Designing an antibody Fv against endoribonuclease YbeY

The target is endoribonuclease YbeY from the Parcubacteria group, possibly a single domain of it: MLTIDLSGRPPRGVTADSMQKLTVAAFRMAGGIGDVHVTFSVVDDRTMMGLNFRHRGVKGTTDVLSFAYGTDKDGWPEPDRDGSHKLLGEIVISRPQVSRQAKKIGRTVADEFSVMVVHGVLHLMGYDHATRWQEDEMFGLQHEILMSQRIIFHP

The starting Fv, numbered sequentially along each chain, is: VH: EVQLVESGGGLVQPGGSLRLSCAASGFTFGLAYMHWVRQAPGKGLEWVAYIKVSDGDTYYADSVKGRFTISADTSKNTAYLQMNSLRAEDTAVYYCARAALVFYEGQPPLQVLVYWGQGTLVTVSS VL: DIQMTQSPSSLSASVGDRVTITCRASQSIYDRLAWYQQKPGKAPKLLIYSASDLYSGVPSRFSGSRSGTDFTLTISSLQPEDFATYYCQQYSSTPFTFGQGTKVEIK

The two are predicted to dock like this:
């Protein structure tokens, strides 16, 4: 079973339930099995700017950051064996930055936020877009996932 | 439903070449980790190679490095295994497989082979 | 490369028997171990992943356990459809090596 924790307030039209459904869809369509947990934090520009600089060394803000568990840490002890949900990672989304991007490209804020949810999940699963080919393929796959859930109908 | 259909097996002389195909359907191919696993007649399973379709990263068993090349064509939803410089010990049924991802706290995702094709026989003989 | 030593290579058992198959890794692989069942002329099927997690749809008579680098597949009460060859596979690092297999035959 996949579960989420949500801190902060998503935009109107996005609920914890819709984020749960998107996260499950992205995880399963990308080949995930087993029980996992995802933490979402919806933050402002100031918080995102601090996180972006600290972790990526880039000044300014961004729409989403993904922190796969263990990516910023040394080797870990043997994994938990009790069958509890495992932490897939943390996804931090800047609500104001998503709002600005949605306006720029002519998409609703709810739809753009939903794209960022799927994007963050795929990043936690090891799907990066470091090249133009990877970026185009990942965008197409994100759109396929979103369409499969009937949550958005626009690119 | 997930389907994997191998083709391209047959009889080939030592030193020859052959290309296997794995036609995939029922899942998002661009997100897949695709594998080849072989089984010599009367023997056990041997992992051969995998490709992460999303970025093209490949990994090979030592027994085939430099001779075999795994690839994928997302426009055809097909993975390939190009086999060159074939040897008698390459004689086997070749299975393609699609991995699922398993997540361990504090570690990168790992691959477990969930879906398998029916296999295609390659015979390397004079 | 990580060697997977599987034992026994074959065994004979009757319906209803408890069957135990072992697999030893040559180095630590944590819980990164899968078990497969294969019937003649068919592709393998996944039974267990993460050493002890039952794959969806697999009967509860199958179970897996780990003690250090030793892994065990147990069939609590053997059924007619369980006569097959069983393989372990480590997926900790490439190459993703298999054990040599255990053939379970009807007595």
């Amino acid at each position: 079973m996949l579960t989420i924790d949500l801190s902060g307030r998503p935009p109107r039209g996005v609920t914890a339930d819709s984020m749960q459904k998107l996260t499950v869809a992205a995880f399963r369509m990308a080949g995930g099995i087993g029980d996992v947990h995802v933490t979402f934090s919806v933050v402002d520009d100031r918080t995102m700017m601090g996180l972006n600089f600290r972790h990526r060394g880039v000044k300014g803000t961004t729409d989403v950051l993904s922190f796969a568990y263990g990516t910023d840490k040394d080797g870990w002890p043997e994994p938990d064996r009790d069958g509890s949900h495992k932490l897939l990672g943390e996804i931090v989304i800047s609500r104001p930055q998503v709002s600005r991007q949605a306006k720029k490209i002519g998409r609703t804020v709810a739809d753009e936020f939903s794209v960022m949810v799927v994007h963050g999940v795929l990043h936690l699963m090891g799907y990066d877009h470091a090249t133009r080919w990877q970026e185009d393929e990942m965008f197409g796959l994100q759109h396929e996932i979103l369409m499969s859930q009937r949550i958005i109908f626009h690119p | 439903e997930v389907q994997l259909v191998e083709s391209g097996g047959g009889l080939v002389q030592p030193g020859g070449s052959l290309r296997l195909s794995c036609a995939a359907s029922g899942f998002t191919f661009g997100l897949a980790y695709m594998h080849w696993v072989r089984q010599a007649p009367g023997k056990g399973l041997e992992w051969v190679a995998y490709i992460k379709v999303s970025d093209g990263d490949t990994y090979y068993a030592d027994s085939v490095k430099g001779r075999f090349t795994i690839s994928a064509d997302t426009s055809k939803n097909t993975a390939y295994l190009q086999m060159n410089s074939l040897r008698a010990e390459d004689t086997a049924v070749y299975y393609c497989a699609r991995a699922a991802l398993v997540f361990y706290e504090g570690q990168p995702p790992l691959q477990v082979l969930v879906y398998w094709g029916q296999g295609t026989l390659v015979t390397v003989s004079s | 490369d990580i060697q997977m030593t599987q034992s026994p290579s074959s065994l004979s058992a009757s319906v209803g028997d408890r069957v135990t198959i072992t697999c030893r890794a040559s180095q630590s692989i944590y819980d990164r171990l899968a078990w497969y069942q294969q019937k003649p002329g068919k592709a393998p099927k996944l039974l267990i992943y993460s050493a002890s997690d039952l794959y969806s749809g697999v009967p509860s008579r199958f179970s897996g356990s780990r003690s250090g680098t030793d892994f065990t597949l147990t069939i609590s009460s053997l059924q007619p459809e369980d006569f097959a060859t069983y393989y372990c596979q480590q997926y900790s690092s490439t190459p993703f090596t298999f054990g040599q297999g255990t053939k379970v035959e009807i007595k």

Every structure and outcome described here is a computed prediction, and none has been measured.

The first design changes light-chain Asp31 to Asn in CDR-L1, where the aspartate makes no steady contact with the target. The resulting complex is predicted to be looser than that of the starting Fv, which remains the running best. The variant has no reliable pose. Asparagine keeps the shape and removes the charge, so electrostatics may matter here, but the contacts don't explain the loss.

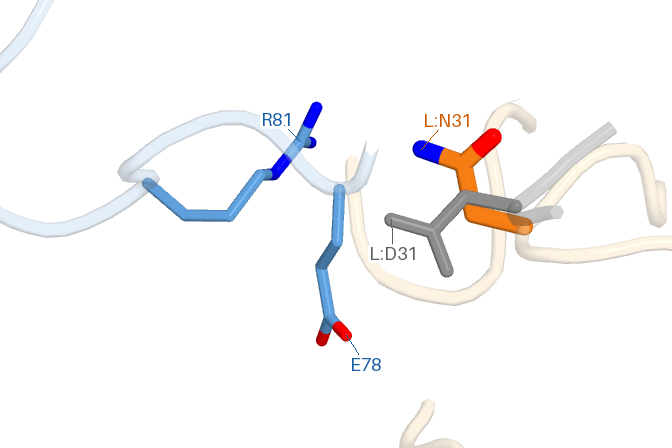
Light-chain Asp31 to Asn beside target Glu78 and Arg81, with the old side chain gray, the new one orange and the target's residues blue. Only one of the repeated predictions is pictured each time, with dashes for its possible hydrogen bonds; the description keeps to bonds found in a majority of the models.

Next is light-chain Tyr49 to Gln. This framework tyrosine lies against Ile33 and Gly34 in a target loop. By the model's reckoning, the variant is a much weaker binder than the running best. No trustworthy complex emerges. A flat ring can cover an isoleucine and the exposed backbone of a glycine, and a flexible, polar glutamine probably cannot.

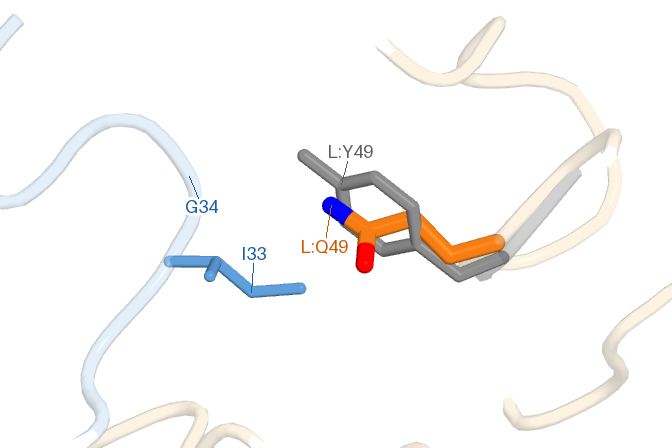
Light-chain Tyr49 to Gln, laid onto the earlier pose, with target Ile33 and Gly34.

Heavy-chain Val102 to Phe alters a CDR-H3 residue that also touches target Ile33. This replacement is expected to yield a far looser binder. The model cannot place the variant with confidence. Both side chains are hydrophobic, so the likely trouble is size or shape, with room for a compact valine but not a ring.

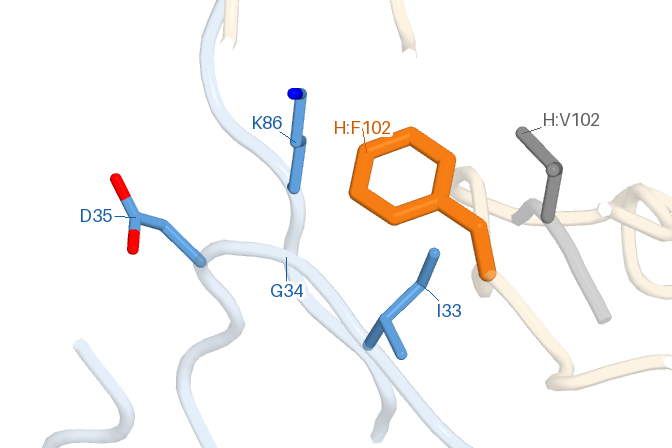
Heavy-chain Val102 to Phe, with target Ile33, Gly34, Asp35 and Lys86.

Another design takes light-chain Asp31 to Phe, at the position with no stable target contact. Taken on its own, this appears in the prediction to disfavor binding strongly. The pose is again uncertain. Asparagine and phenylalanine both remove the negative charge, and the ring's bulk may add to the cost, though no contact confirms either idea.

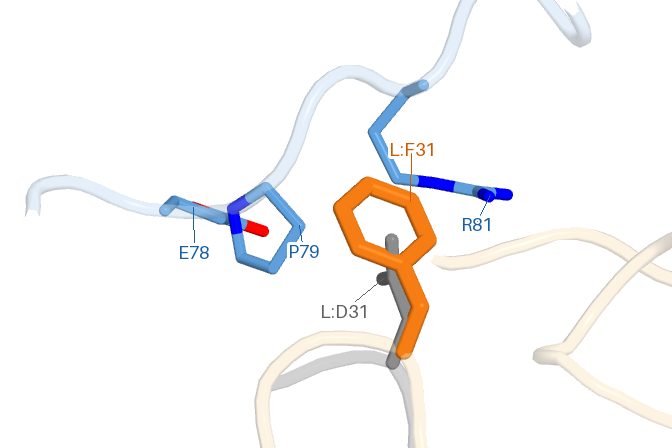
Light-chain Asp31 to Phe, laid onto the earlier pose, with target Glu78, Pro79 and Arg81.

In CDR-H2, the replacement is heavy-chain Lys52 to Arg. The lysine donates a hydrogen bond to the backbone of target Gly126. The complex bearing arginine is predicted to be much looser than with the running best. It has no dependable pose. Since the charge is preserved, I suspect the broader guanidinium group fits poorly where the lysine reaches the target loop.

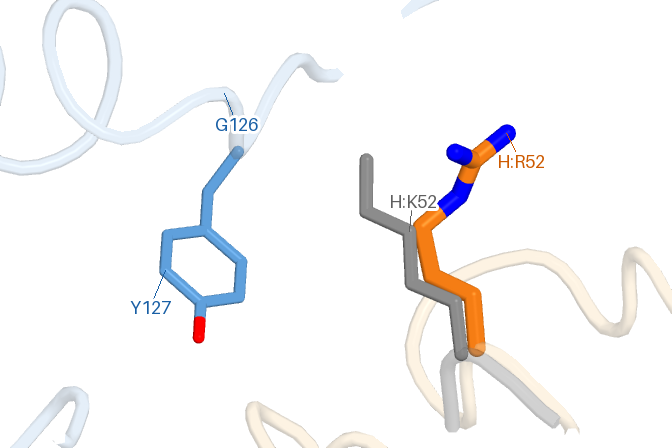
Heavy-chain Lys52 to Arg, laid onto the earlier pose, with target Gly126 and Tyr127.

Heavy-chain Leu101 to Pro takes us back to CDR-H3. The leucine's backbone hydrogen-bonds with that of target Gly31 and Ile33, and the residue rests against Gly31 and Tyr127. The model rates this variant a far weaker binder. It finds no convincing pose. Proline has no amide hydrogen to donate and restricts the backbone, so it probably disrupts the main-chain pairing.

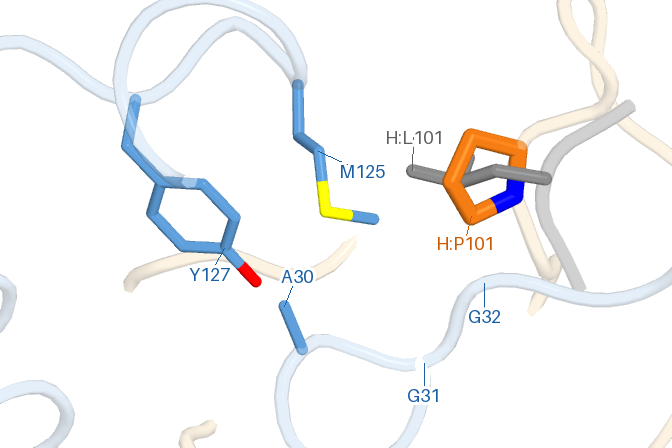
Heavy-chain Leu101 to Pro, with target Ala30, Gly31, Gly32, Met125 and Tyr127.

In CDR-H1, the next design changes heavy-chain Leu31 to Phe. The leucine contacts target Tyr127 and Leu141 and makes a backbone hydrogen bond to Tyr127. The replacement yields a predicted binder about equivalent to the running best, and is not kept. The pose shifts, and the ring meets target Tyr127, Gln134, Glu137 and Met138, giving up Leu141 and the hydrogen bond. Light-chain Tyr49 gains a bond to the backbone of target Gly34. Meanwhile heavy-chain Lys52, Leu101 and Phe103 lose touch with target Gly126, Tyr127 and Val36, respectively. Gains and losses seem to cancel.

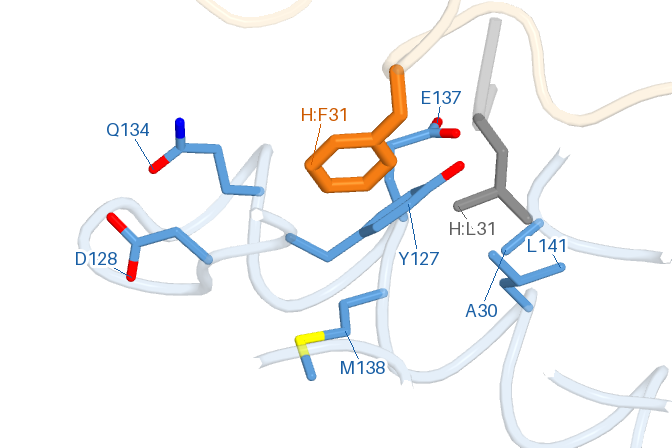
Heavy-chain Leu31 to Phe, with target Ala30, Tyr127, Asp128, Gln134, Glu137, Met138 and Leu141.

Heavy-chain Ala100 to Met lengthens a CDR-H3 side chain that sits against target Ile33. On its own, this is computed to disfavor binding sharply. The variant settles into no reliable pose. The alanine adjoins the backbone pairing made by heavy-chain Leu101, and a longer side chain may hold the two loops apart.

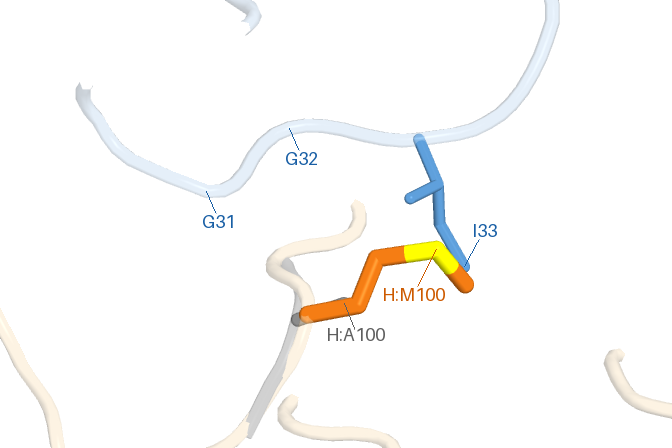
Heavy-chain Ala100 to Met, laid onto the earlier pose, with target Gly31, Gly32 and Ile33.

Heavy-chain Ala100 to Trp puts an indole at that same contact with target Ile33. The modelled complex is far looser than with the running best. Its geometry is uncertain too. With a flexible chain and a rigid ring both faring badly, lack of room is the simplest reading.

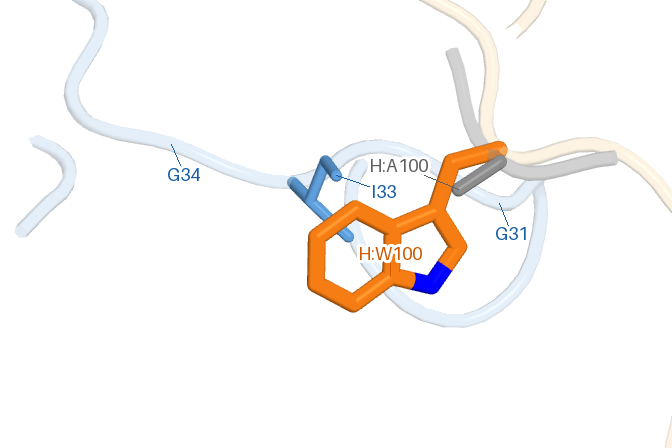
Heavy-chain Ala100 to Trp, laid onto the earlier pose, with target Gly31, Ile33 and Gly34.

The following design changes heavy-chain Ser54 to Trp in CDR-H2, where the serine touches only target Tyr127. By the model's reckoning this is a stronger binder, and it becomes the running best. The tryptophan contacts target Tyr127, Asp128 and Gln134, hydrogen-bonds to the backbone of Asp128, and uses its own backbone to bond to Gln134. Heavy-chain Glu105 also picks up target Leu87. Heavy-chain Lys52, Leu101 and Phe103 lose the same contacts as in the Phe31 design. The indole, offering both a broad face and a hydrogen-bond donor, probably more than repays this by filling space between the target's loop and helix.

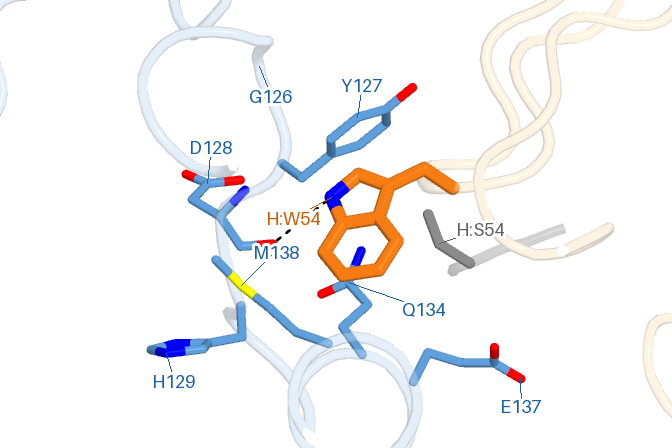
Heavy-chain Ser54 to Trp, with target Gly126, Tyr127, Asp128, His129, Gln134, Glu137 and Met138.

With heavy-chain Trp54 in place, heavy-chain Leu31 to Phe comes up again. The leucine still touches target Tyr127 and Leu141, with its backbone bonded to Tyr127. Here the replacement is predicted to yield a tighter binder, and it joins Trp54 in the running best. The phenylalanine keeps those interactions and adds target Leu122, Glu137 and Met138, although light-chain Tyr30 loses contact with target Asp80. The tryptophan may steady the pose so that the ring can settle into this largely hydrophobic patch. A replacement that looks neutral in one background can be worth retrying in another.

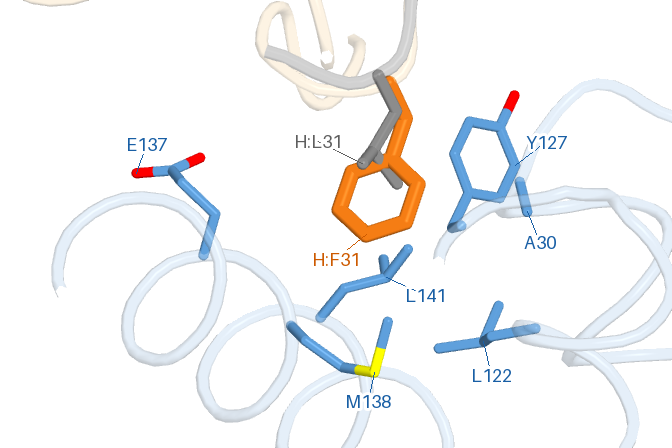
Heavy-chain Leu31 to Phe, with target Ala30, Leu122, Tyr127, Glu137, Met138 and Leu141.

Heavy-chain Phe31 to Tyr adds a hydroxyl to the ring lying among target Leu122, Tyr127, Glu137, Met138 and Leu141. Taken alone, this appears to disfavor predicted binding heavily, so phenylalanine stays. The tyrosine hydrogen-bonds to the backbone of target Glu137 and Met138 but loses Leu122. Elsewhere, heavy-chain Thr28 bonds to target Glu144, heavy-chain Leu101 touches target Gly31, and heavy-chain Trp54 leaves target Trp133. Burying a hydroxyl in this patch probably costs more than the new hydrogen bonds return.

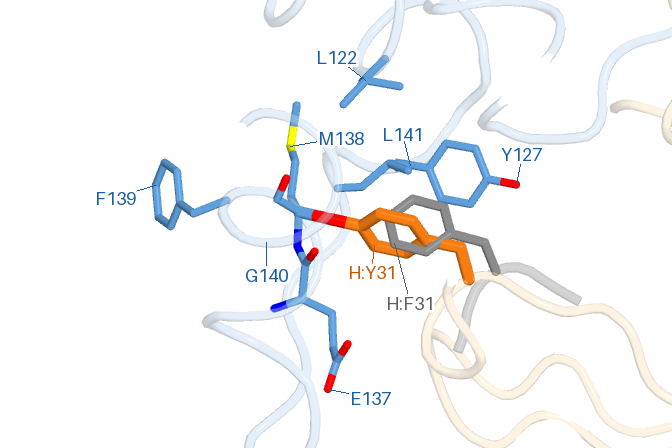
Heavy-chain Phe31 to Tyr, with target Leu122, Tyr127, Glu137, Met138, Phe139, Gly140 and Leu141.

Heavy-chain Phe103 to Leu trims a CDR-H3 residue that nestles against target Phe27, Leu88 and Met125. The complex is expected to be looser than with the running best. Leucine keeps Phe27 and Leu88 but no longer reaches Met125. Heavy-chain Asp55 gains a hydrogen bond to target Gln134 and heavy-chain Glu105 touches target Gly70, while heavy-chain Trp54 loses target His129. The smaller side chain seems to underfill a hydrophobic pocket.

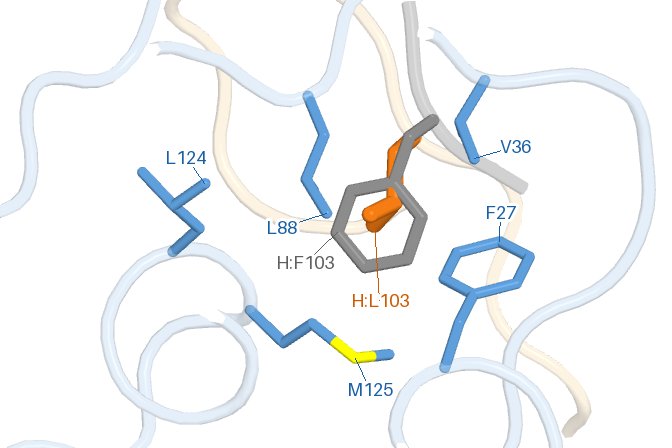
Heavy-chain Phe103 to Leu, with target Phe27, Val36, Leu88, Leu124 and Met125.

In CDR-H1, heavy-chain Thr28 to Val replaces a residue that only grazes target Glu137, Leu141 and Glu144. The model finds the variant about as good a binder as the running best, and threonine is retained. Valine rests on Leu141, but swapping a hydroxyl for a methyl at the rim of the interface probably buries too little to matter.

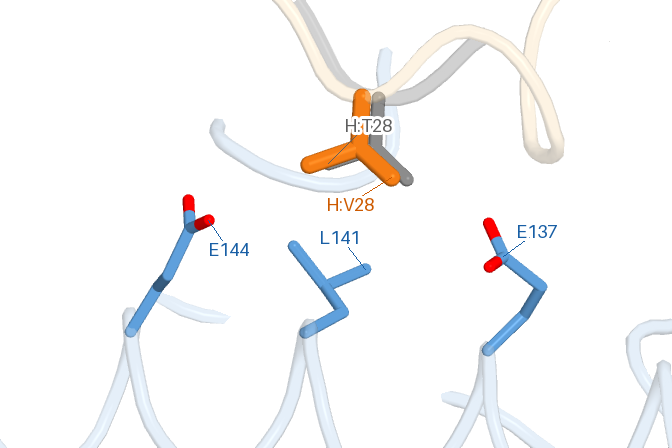
Heavy-chain Thr28 to Val, with target Glu137, Leu141 and Glu144.

Heavy-chain Ala100 to Arg brings a long, charged side chain to the alanine's contact with target Ile33. This yields a much looser binder in the prediction. Arginine keeps Ile33 and hydrogen-bonds to the backbone of target Arg28 and Gly32, while heavy-chain Trp54 loses target Trp133. As with methionine and tryptophan, bulk is the likely problem, and the added bonds do not make up for it.

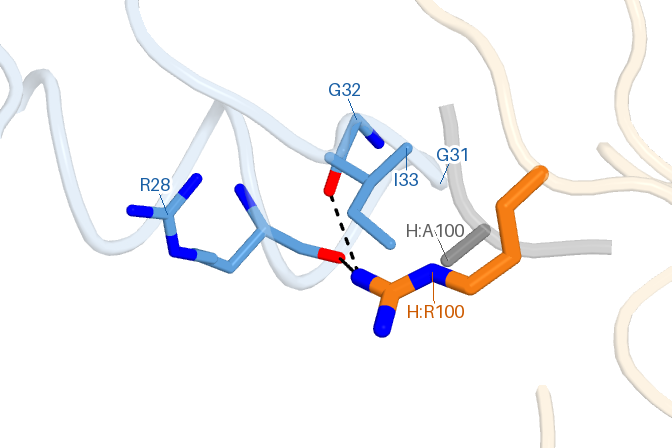
Heavy-chain Ala100 to Arg, with target Arg28, Gly31, Gly32 and Ile33.

Heavy-chain Trp54 to Gly removes a side chain that, in the running best, spreads across target Tyr127, Asp128, His129, Trp133, Gln134, Glu137 and Met138. On its own, this is predicted to disfavor binding greatly. Glycine merely brushes Trp133. Heavy-chain Phe31 loses its backbone bond to target Tyr127, heavy-chain Thr74 its bond to target Trp133, and heavy-chain Glu105 its contact with target Leu87. These wider losses support the idea that the tryptophan holds the pose together.

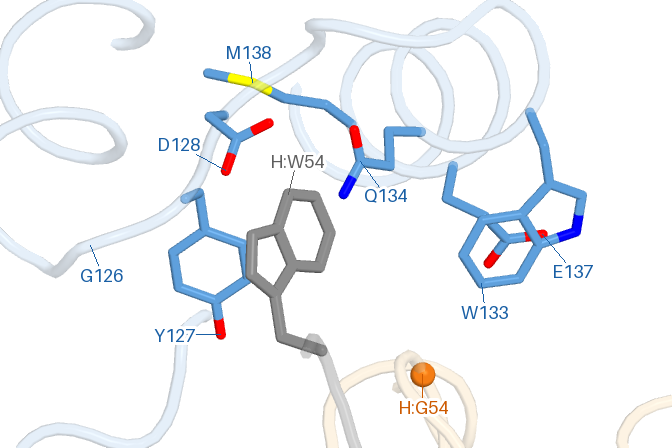
Heavy-chain Trp54 to Gly, with target Gly126, Tyr127, Asp128, Trp133, Gln134, Glu137 and Met138.

The best design overall carries heavy-chain Ser54 to Trp and heavy-chain Leu31 to Phe. It is predicted to bind far better than the starting Fv, with moderate confidence in the modelled interface. Its sequence is: VH: EVQLVESGGGLVQPGGSLRLSCAASGFTFGFAYMHWVRQAPGKGLEWVAYIKVWDGDTYYADSVKGRFTISADTSKNTAYLQMNSLRAEDTAVYYCARAALVFYEGQPPLQVLVYWGQGTLVTVSS VL: DIQMTQSPSSLSASVGDRVTITCRASQSIYDRLAWYQQKPGKAPKLLIYSASDLYSGVPSRFSGSRSGTDFTLTISSLQPEDFATYYCQQYSSTPFTFGQGTKVEIK

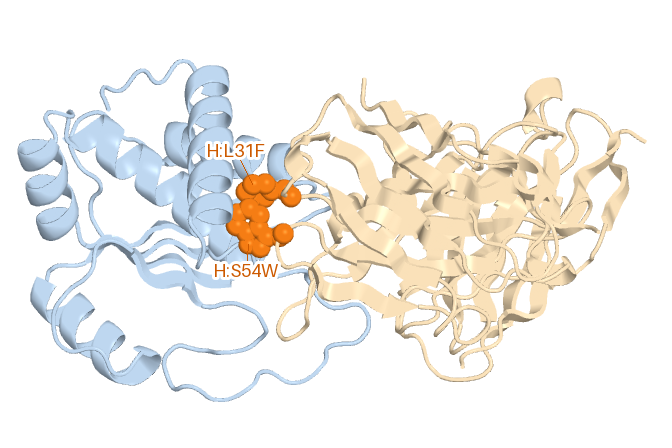
The whole final complex, with the target pale blue, the binder pale orange and the side chains that differ from the start as orange spheres.

For this target, the predictions favor large aromatic side chains around its Tyr127 and the helix running from Trp133 to Leu141. That means tryptophan at heavy-chain 54 and, alongside it, phenylalanine without a hydroxyl at heavy-chain 31. Phenylalanine is also preferred over leucine at heavy-chain 103, against target Phe27, Leu88 and Met125.

The target loop from Gly31 to Gly34 seems to want a close fit instead. The predictions favor alanine at heavy-chain 100, valine at 102, a residue at 101 whose backbone can donate a hydrogen bond, and tyrosine at light-chain 49. They also favor keeping heavy-chain Lys52, which bonds to target Gly126 in the final complex, and light-chain Asp31, for reasons the contacts leave unclear. Heavy-chain 28 accepts threonine or valine. What they disfavor is bulk or proline against the Ile33 loop, shrinking the aromatic anchors, and trading a snug nonpolar fit for extra hydrogen bonds.